# Side-chain replacements in a minibinder against an HPt domain

The target is an HPt domain-containing protein from unclassified Oxalobacteraceae.

Target sequence: MSEHSYCAIDPHFLLQTAGDDLELFRELSAMFVTLAGPVHARLELAMQNGDSKATHFESHSLKGSTSLVGARGLSALLGEIEAHARRERNDLILPCLPELNRLFALVLDEVNFSLEHFDGQSGAGEMPDTPQ

Starting binder sequence: MSFKEELDYFKEAVKEIKENNTDDTELMRELIPDMLDDLVVIDEAIDEAGDDDDDDSAEELAKLWSEYEDLLYELIGILIEVKKRQKQ

A model of the two together, with the target as the first chain:
């Protein structure tokens, strides 16, 4: 198995966005973990209920935070959901829900993993932890 | 101070940051955790209003939560732009 790689988020993008400030990177990542769950839960409920207005509002909200962490796939899907909601196409919204939930879970897992393991080093270089 | 009054305070602070094009990242970084703490408490209050079958309060609080969140991400966007300028 090669080194673990991020497939759903882009932590180097967020670090560059944060001006290479690892403390800020971690603050923004932790904020995502705190806020994204409630928004995703409200979005899921709105989609299930056919509430186009709430779906539009919550998908726009979640897209902002997913773009921040470099979750390009999830952000693109949220843009599609937002467009369907704006057109009141609930028939197109509800089929998006399984993929939305799958990508959100993956994004959240990878953000949490980055909080524990990402230190800004390319290729996750070895940290000295035993004396020679 | 009520959450409505605190939101008005945060709105004015962000408005001034935008209008003055300030580079005071320390102020921005201090505001973010305060707003985030309020968001957590408001989410809990929404649940409590729902438990009490107070739909009017739950709806008002949900709107307030959404206004806080929009403002928070607006502030974060400004902070990020300033941090990028400072790294150049």
């Amino acid at each position: 198995m090669s080194e673990h790689s991020y497939c759903a988020i882009d932590p180097h993008f967020l670090l560059q966005t944060a001006g290479d400030d690892l403390e800020l990177f971690r603050e923004l990542s932790a904020m995502f973990v705190t806020l994204a769950g409630p928004v995703h839960a409200r979005l899921e409920l709105a989609m299930q209920n056919g509430d186009s207005k709430a779906t539009h509002f919550e998908s726009h909200s979640l897209k902002g935070s997913t773009s921040l962490v470099g979750a390009r796939g999830l952000s693109a899907l949220l843009g599609e959901i937002e467009a369907h909601a704006r057109r009141e196409r609930n028939d197109l919204i509800l089929p998006c829900l399984p993929e939305l939930n799958r990508l959100f879970a993956l994004v959240l897992d990878e953000v949490n993993f980055s909080l524990e393991h990402f230190d800004g080093q390319s290729g996750a270089g070895e940290m000295p932890d035993t004396p020679q | 101070m009520s959450f409505k009054e605190e939101l008005d305070y945060f709105k004015e602070a962000v408005k001034e940051i935008k209008e003055n094009n300030t580079d005071d990242t320390e102020l921005m970084r201090e505001l973010i955790p305060d707003m985030l703490d309020d968001l957590v408490v408001i989410d809990e209050a929404i649940d409590e209003a729902g438990d009490d079958d107070d739909d009017d309060s739950a709806e008002e609080l949900a709107k307030l939560w959404s206004e806080y969140e929009d403002l928070l991400y607006e502030l974060i966007g400004i902070l990020i732009e300033v941090k990028k300028r400072q790294k150049q």

All structures and changes in binding described here are predictions, not measurements.

## R29N

R29, on binder helix 2, forms salt bridges with target D21 and E27 and rests against L24. With R29N, predicted binding is looser than for the starting design, which remains the template. No reliable pose emerges, but asparagine is presumably a poor substitute for a long cation between two carboxylates.

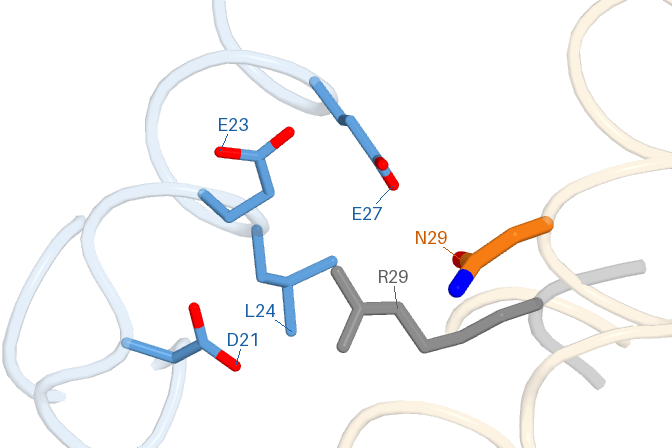
R29N near target D21, L24 and E27, with the old side chain gray, the new one orange and target residues blue. Here and below, any dashes link polar atoms that lie close in one sampled model; the text counts only contacts that most of the models share.

## I76V

I76, on binder helix 3, lies against target L28 and M31. The I76V variant is predicted to bind better and becomes the template. Valine keeps both partners, so the contacts don't explain the gain; a smaller side chain may simply seat more easily.

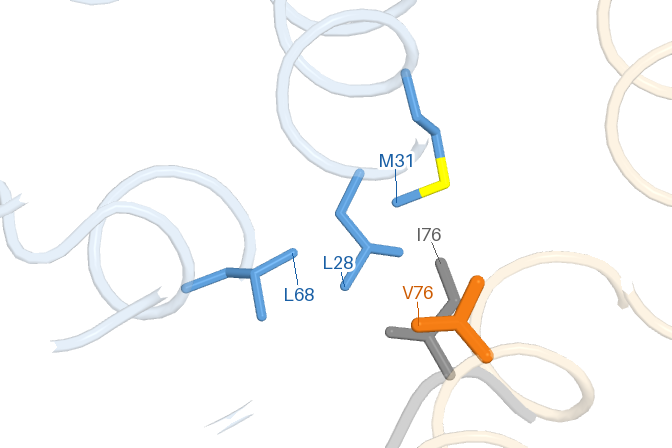
I76V beside target L28, M31 and L68.

## N21G, E69L, I80M and K87A

Binder N21 is a loop residue without a steady partner. E69 hydrogen-bonds to target S61, I80 touches target T17, and K87 meets target G19 and pairs with D20. This variant is a weaker binder than the template in the model and is dropped. M80 adds target L28, but L69 loses the hydrogen bond and A87 the salt bridge, so lost polar contacts may outweigh the added packing.

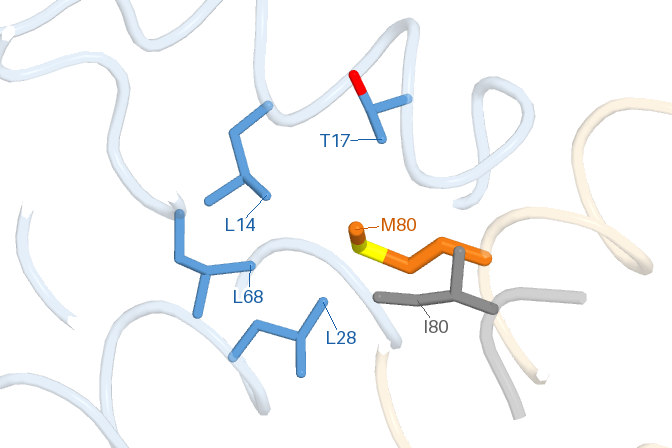
I80M among target T17, L28 and L68.

## L36V, Y73H and I80L

Binder L36 covers target M31, T34 and L35. Y73 shares target M31 and L35 and hydrogen-bonds to S65, while I80 touches target T17. Carrying these replacements, the binder is expected to be stronger, and it becomes the template.

V36 keeps its partners, H73 retains only the hydrogen bond, and L80 extends to target A18 and L28. Leucine may fit that patch better, though the credit cannot be divided among the three.

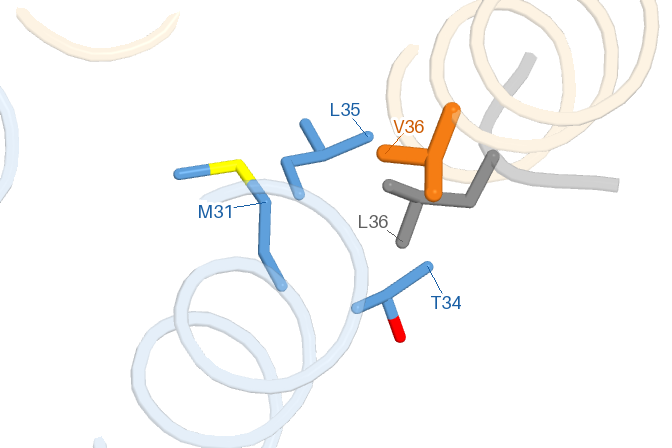
L36V against target M31, T34 and L35.

## K11Q, P33H, A62I and K84Q

None of these four binder residues has a steady target contact in the template. Predicted binding is tighter, and all four replacements carry forward. I62 now leans on target R42, and Q84 hydrogen-bonds to the backbone of target Q16 and T17; Q11 and H33 remain uninvolved. The gain plausibly comes from anchoring helix 3 near both ends.

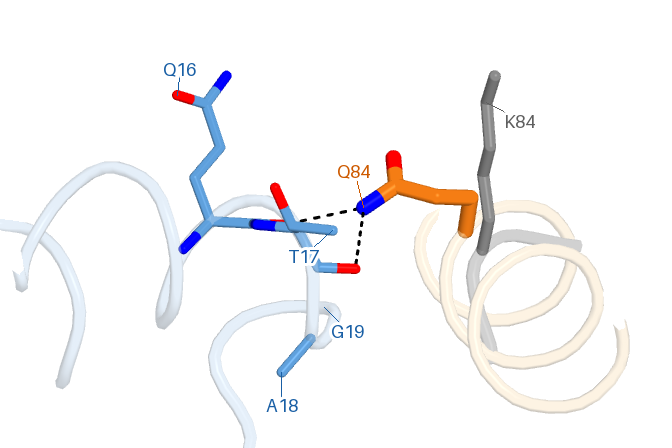
K84Q beside target Q16 and T17.

## R29H, L39Y, V76W and K87L

Binder R29 pairs with target D21 and E27, and K87 with target D20. L39 touches target L35, while V76 meets target L28 and M31. The variant is predicted to bind far worse and is discarded. There is no trustworthy pose to inspect, but tryptophan may crowd a site that favors valine, just as two useful charges disappear.

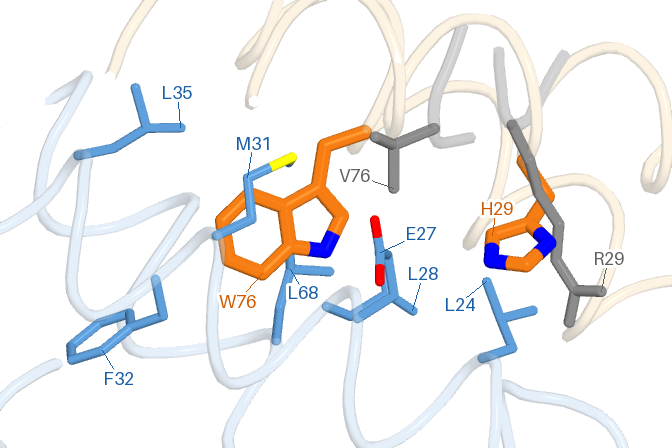
V76W and R29H with target L24, E27, L28 and M31.

## R29M, V36M, W65M and E69T

Binder R29 bridges the target's acids, V36 covers target M31, T34 and L35, and E69 bonds to target S61. W65 spreads across target L35, P38, V39 and R42. This variant is computed to be a weaker binder, so the template stands.

M36 keeps its partners, but M29 makes no salt bridges, T69 loses the hydrogen bond, and M65 holds only target V39. New contacts elsewhere, including binder H33 to target E27, apparently cannot compensate.

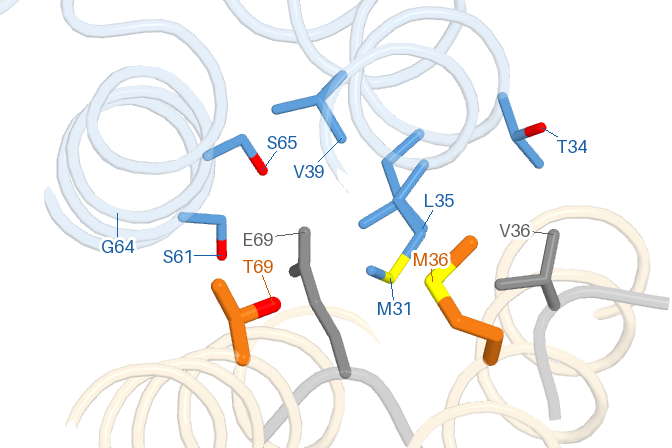
V36M and E69T with target M31, T34, L35 and S61.

## V36A, E60A, E69L and K87A

Binder V36 sits on target M31, T34 and L35, E69 bonds to target S61, and K87 pairs with target D20; E60 has no regular partner. With these replacements, the binder is expected to be weaker, and none is kept. A36 only grazes target L35, and both polar interactions disappear. Several losses could therefore contribute.

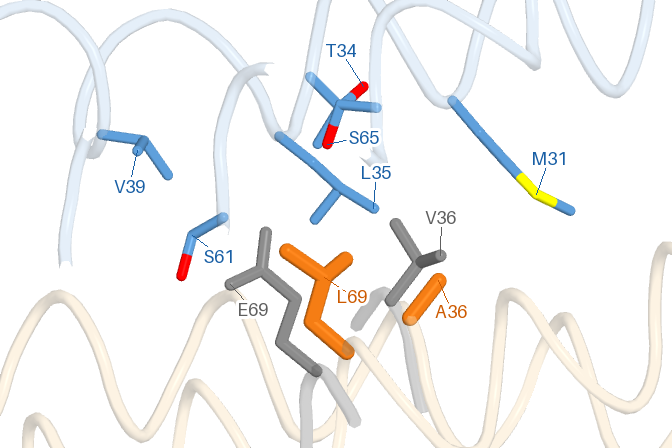
E69L and V36A near target M31, L35 and S61.

## K87A

Here only binder K87 changes, where it touches G19 and pairs with D20 in a target loop. Predicted binding is on par with the template, which is retained. Alanine still reaches G19, so the salt bridge looks dispensable, perhaps because an exposed ion pair at a helix end contributes little. K87A is thus unlikely to explain the earlier setbacks.

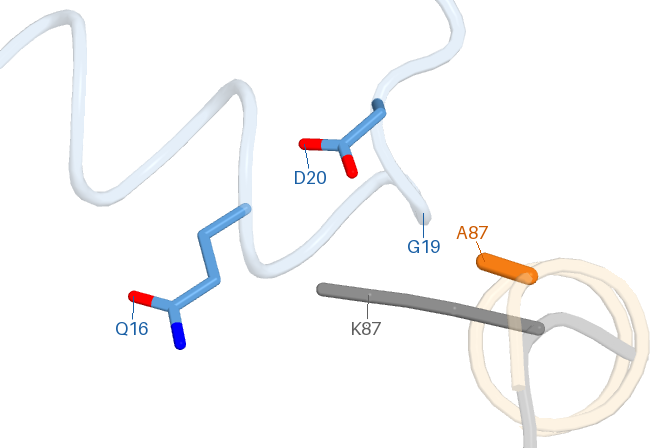
K87A beside target G19 and D20.

## E69L

Binder E69, the hydrogen-bond partner of target S61, is now replaced alone. The E69L variant is predicted to bind worse and is set aside. Leucine touches the serine but cannot accept a bond from its hydroxyl. That loss probably contributes to both earlier combinations containing E69L.

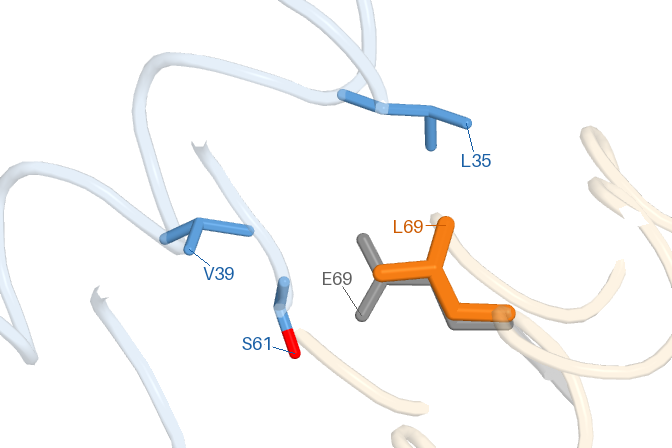
E69L near target L35, V39 and S61.

## I32L, D47K and S66G

Binder I32 brushes target M31, S66 rests on target F57, and D47 has no consistent contact. In the model this variant is no different from the template in binding, and it is not adopted. L32 engages M31 more fully, while G66 nearly leaves F57. Binder L72 and V76 both lose M31, suggesting that packing is merely redistributed.

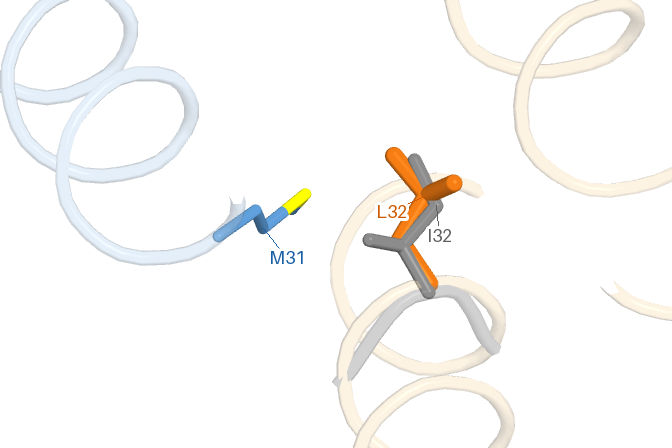
I32L beside target M31.

## R29H, E69Y and L80A

Binder R29 bridges target D21 and E27, E69 bonds to target S61, and L80 covers target T17 and A18. Carrying all three replacements, the binder is expected to be far weaker, and the template stays.

H29 manages only a hydrogen bond to target E27, and A80 loses target A18. Y69 looks well connected, touching target L35, V39 and S61 and bonding to S65, yet this seemingly cannot offset the lost salt bridges and packing.

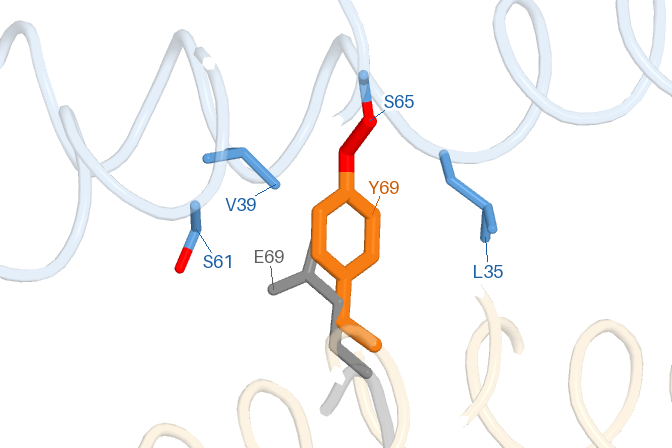
E69Y among target L35, V39, S61 and S65.

## S66G

Binder S66 lies against target F57. With S66G alone, computed binding is about level with the template, which keeps its serine. Glycine hardly reaches F57, so this contact appears to contribute little.

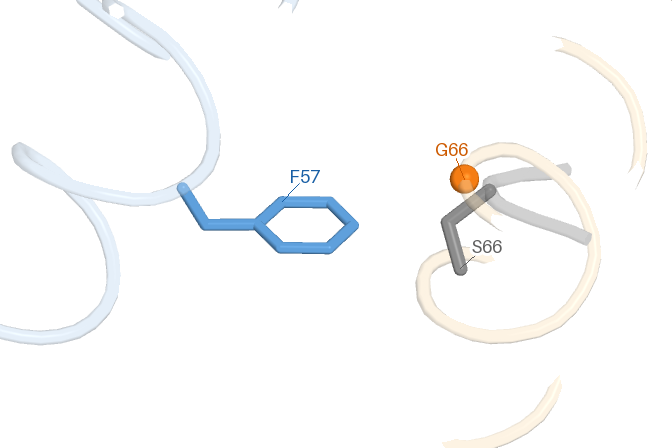
S66G beside target F57.

## V36T, I62Y, E69S and L80E

Binder V36 contacts target M31, T34 and L35, and I62 meets target R42. E69 bonds to target S61, and L80 covers target T17 and A18. The variant is predicted to bind worse and is not kept.

Y62 adds target E58, but T36 loses target T34 and S69 scarcely reaches target S61. E80 bonds to target T17 while giving up A18. Shortening residue 69 and putting a charge near the target's leucines are both plausible costs.

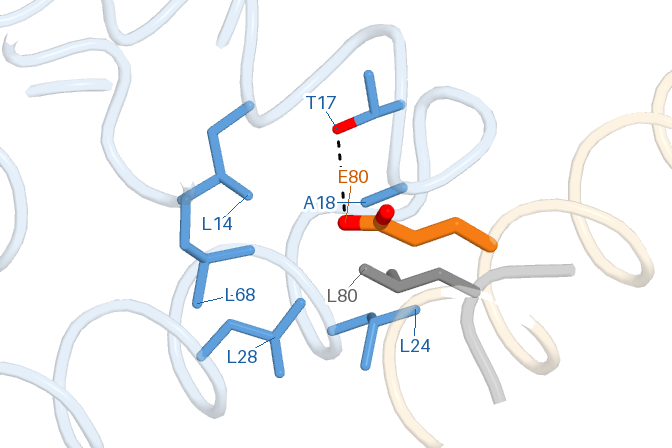
L80E among target T17, A18, L24 and L28.

## D43M, W65Y, S66V and E69L

Binder D43 touches target P38, W65 spans target L35, P38, V39 and R42, S66 meets target F57, and E69 bonds to target S61. This variant is modelled as a weaker binder, leaving the template unchanged.

M43 adds target L35 and R42, and V66 keeps its partner. Y65 bonds to target E58 but retains only R42 from the indole's footprint. Since E69L is unfavorable by itself, the other replacements cannot be judged separately.

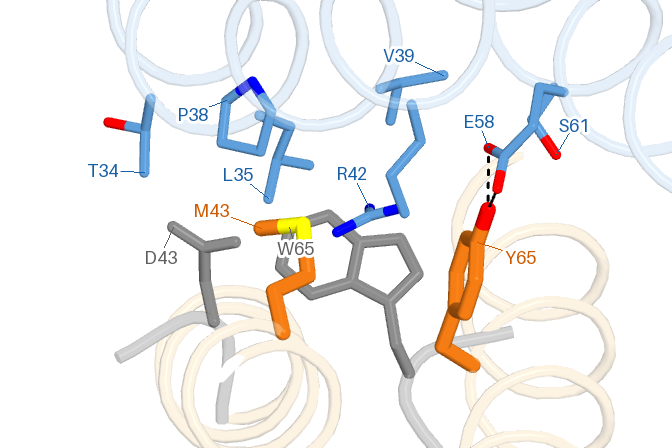
W65Y and D43M with target L35, P38, R42 and E58.

## L72Y

Binder L72 rests on target M31. Carrying L72Y, the binder is expected to hold about as well as the template, which is retained. The ring reaches both M31 and L35 on the target, while binder V36 loses target T34 and V76 loses target M31. There seems to be room for an aromatic here, with no net benefit.

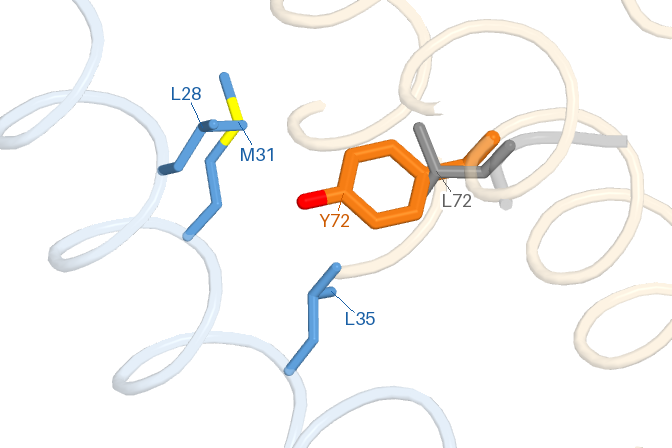
L72Y beside target L28, M31 and L35.

## L39Y, V76E, L80I and K83P

Binder L39 touches target L35, V76 meets target L28 and M31, and L80 covers target T17 and A18. K83 lies along target L24 and pairs with D21. Predicted binding is far looser, and the variant is rejected.

Y39 adds target P38, and I80 shifts to target L28 and L68. The likelier culprits are E76, which sets a carboxylate against nonpolar side chains, and P83, which removes the salt bridge and may distort helix 3.

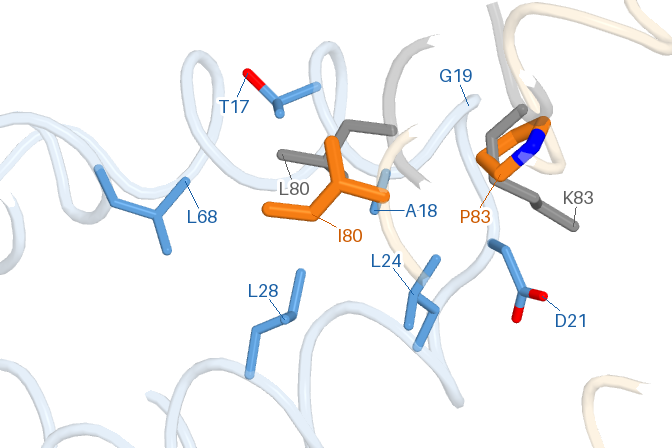
K83P and L80I near target A18, D21, L24 and L28.

## L80H

Binder L80 sits against target T17 and A18. The L80H variant is predicted to bind worse, so leucine stays. Histidine bonds to the backbone of T17 but leaves A18, and binder Q84 loses its own bond to T17. The exchange probably sacrifices nonpolar fit for no net polar gain.

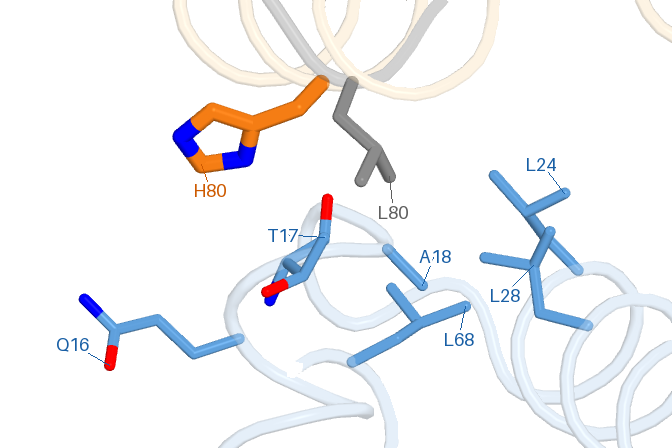
L80H beside target Q16, T17 and A18.

## V36P, W65F and K83N

Binder V36 covers target M31, T34 and L35, W65 spans target L35, P38, V39 and R42, and K83 pairs with target D21. This variant is computed to be a far weaker binder than the template and is dropped.

P36 loses target T34, F65 holds only target V39, and N83 trades the salt bridge for a bond to the backbone of target A18. Proline may also strain helix 2, compounding those losses.

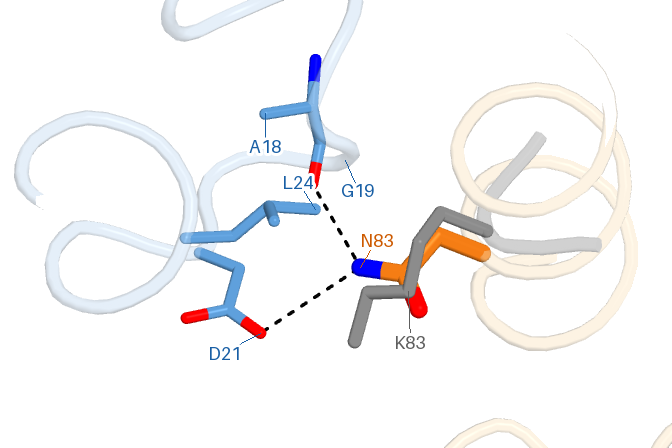
K83N near target A18, D21 and L24.

## The resulting design and what the target wants

The best design carries K11Q, P33H, L36V, A62I, Y73H, I76V, I80L and K84Q. It is predicted to bind far better than the start, with a confidently modelled interface.

Final binder sequence: MSFKEELDYFQEAVKEIKENNTDDTELMRELIHDMVDDLVVIDEAIDEAGDDDDDDSAEELIKLWSEYEDLLHELVGILLEVKQRQKQ

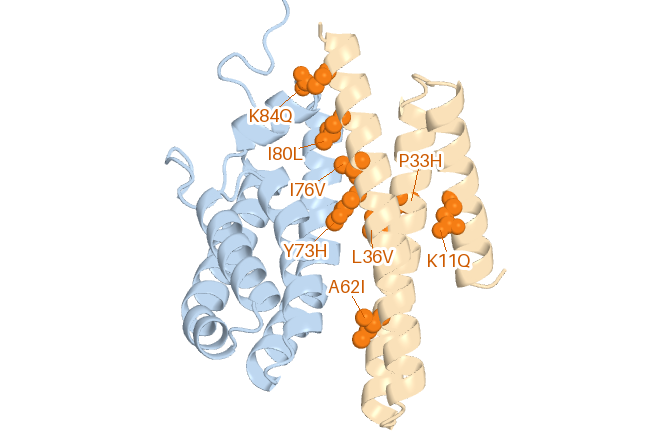
The whole final complex, with the target pale blue, the binder pale orange and side chains that differ from the start as orange spheres.

The predictions favor two binder helices laying nonpolar side chains across target L24, L28, M31 and L35. Modest aliphatics suit the binder here: valine at 76, leucine at 80 and, on evidence from combinations, valine at 36. Tryptophan at 65 covers the target from L35 to R42 more fully than the smaller residues tried, although it is never replaced alone.

Around that core, the predictions favor arginine at 29 for target D21 and E27, glutamate at 69 for target S61, and probably lysine at 83 for target D21. Binder I62 and Q84 appear to extend the interface usefully, while positions 66, 72 and 87 tolerate the single replacements tried.

The replacements to avoid are those that remove the charge at 29 or the glutamate at 69, or that make 80 polar. Less directly, the predictions also argue against bulk or charge at 76 and proline within either contact helix.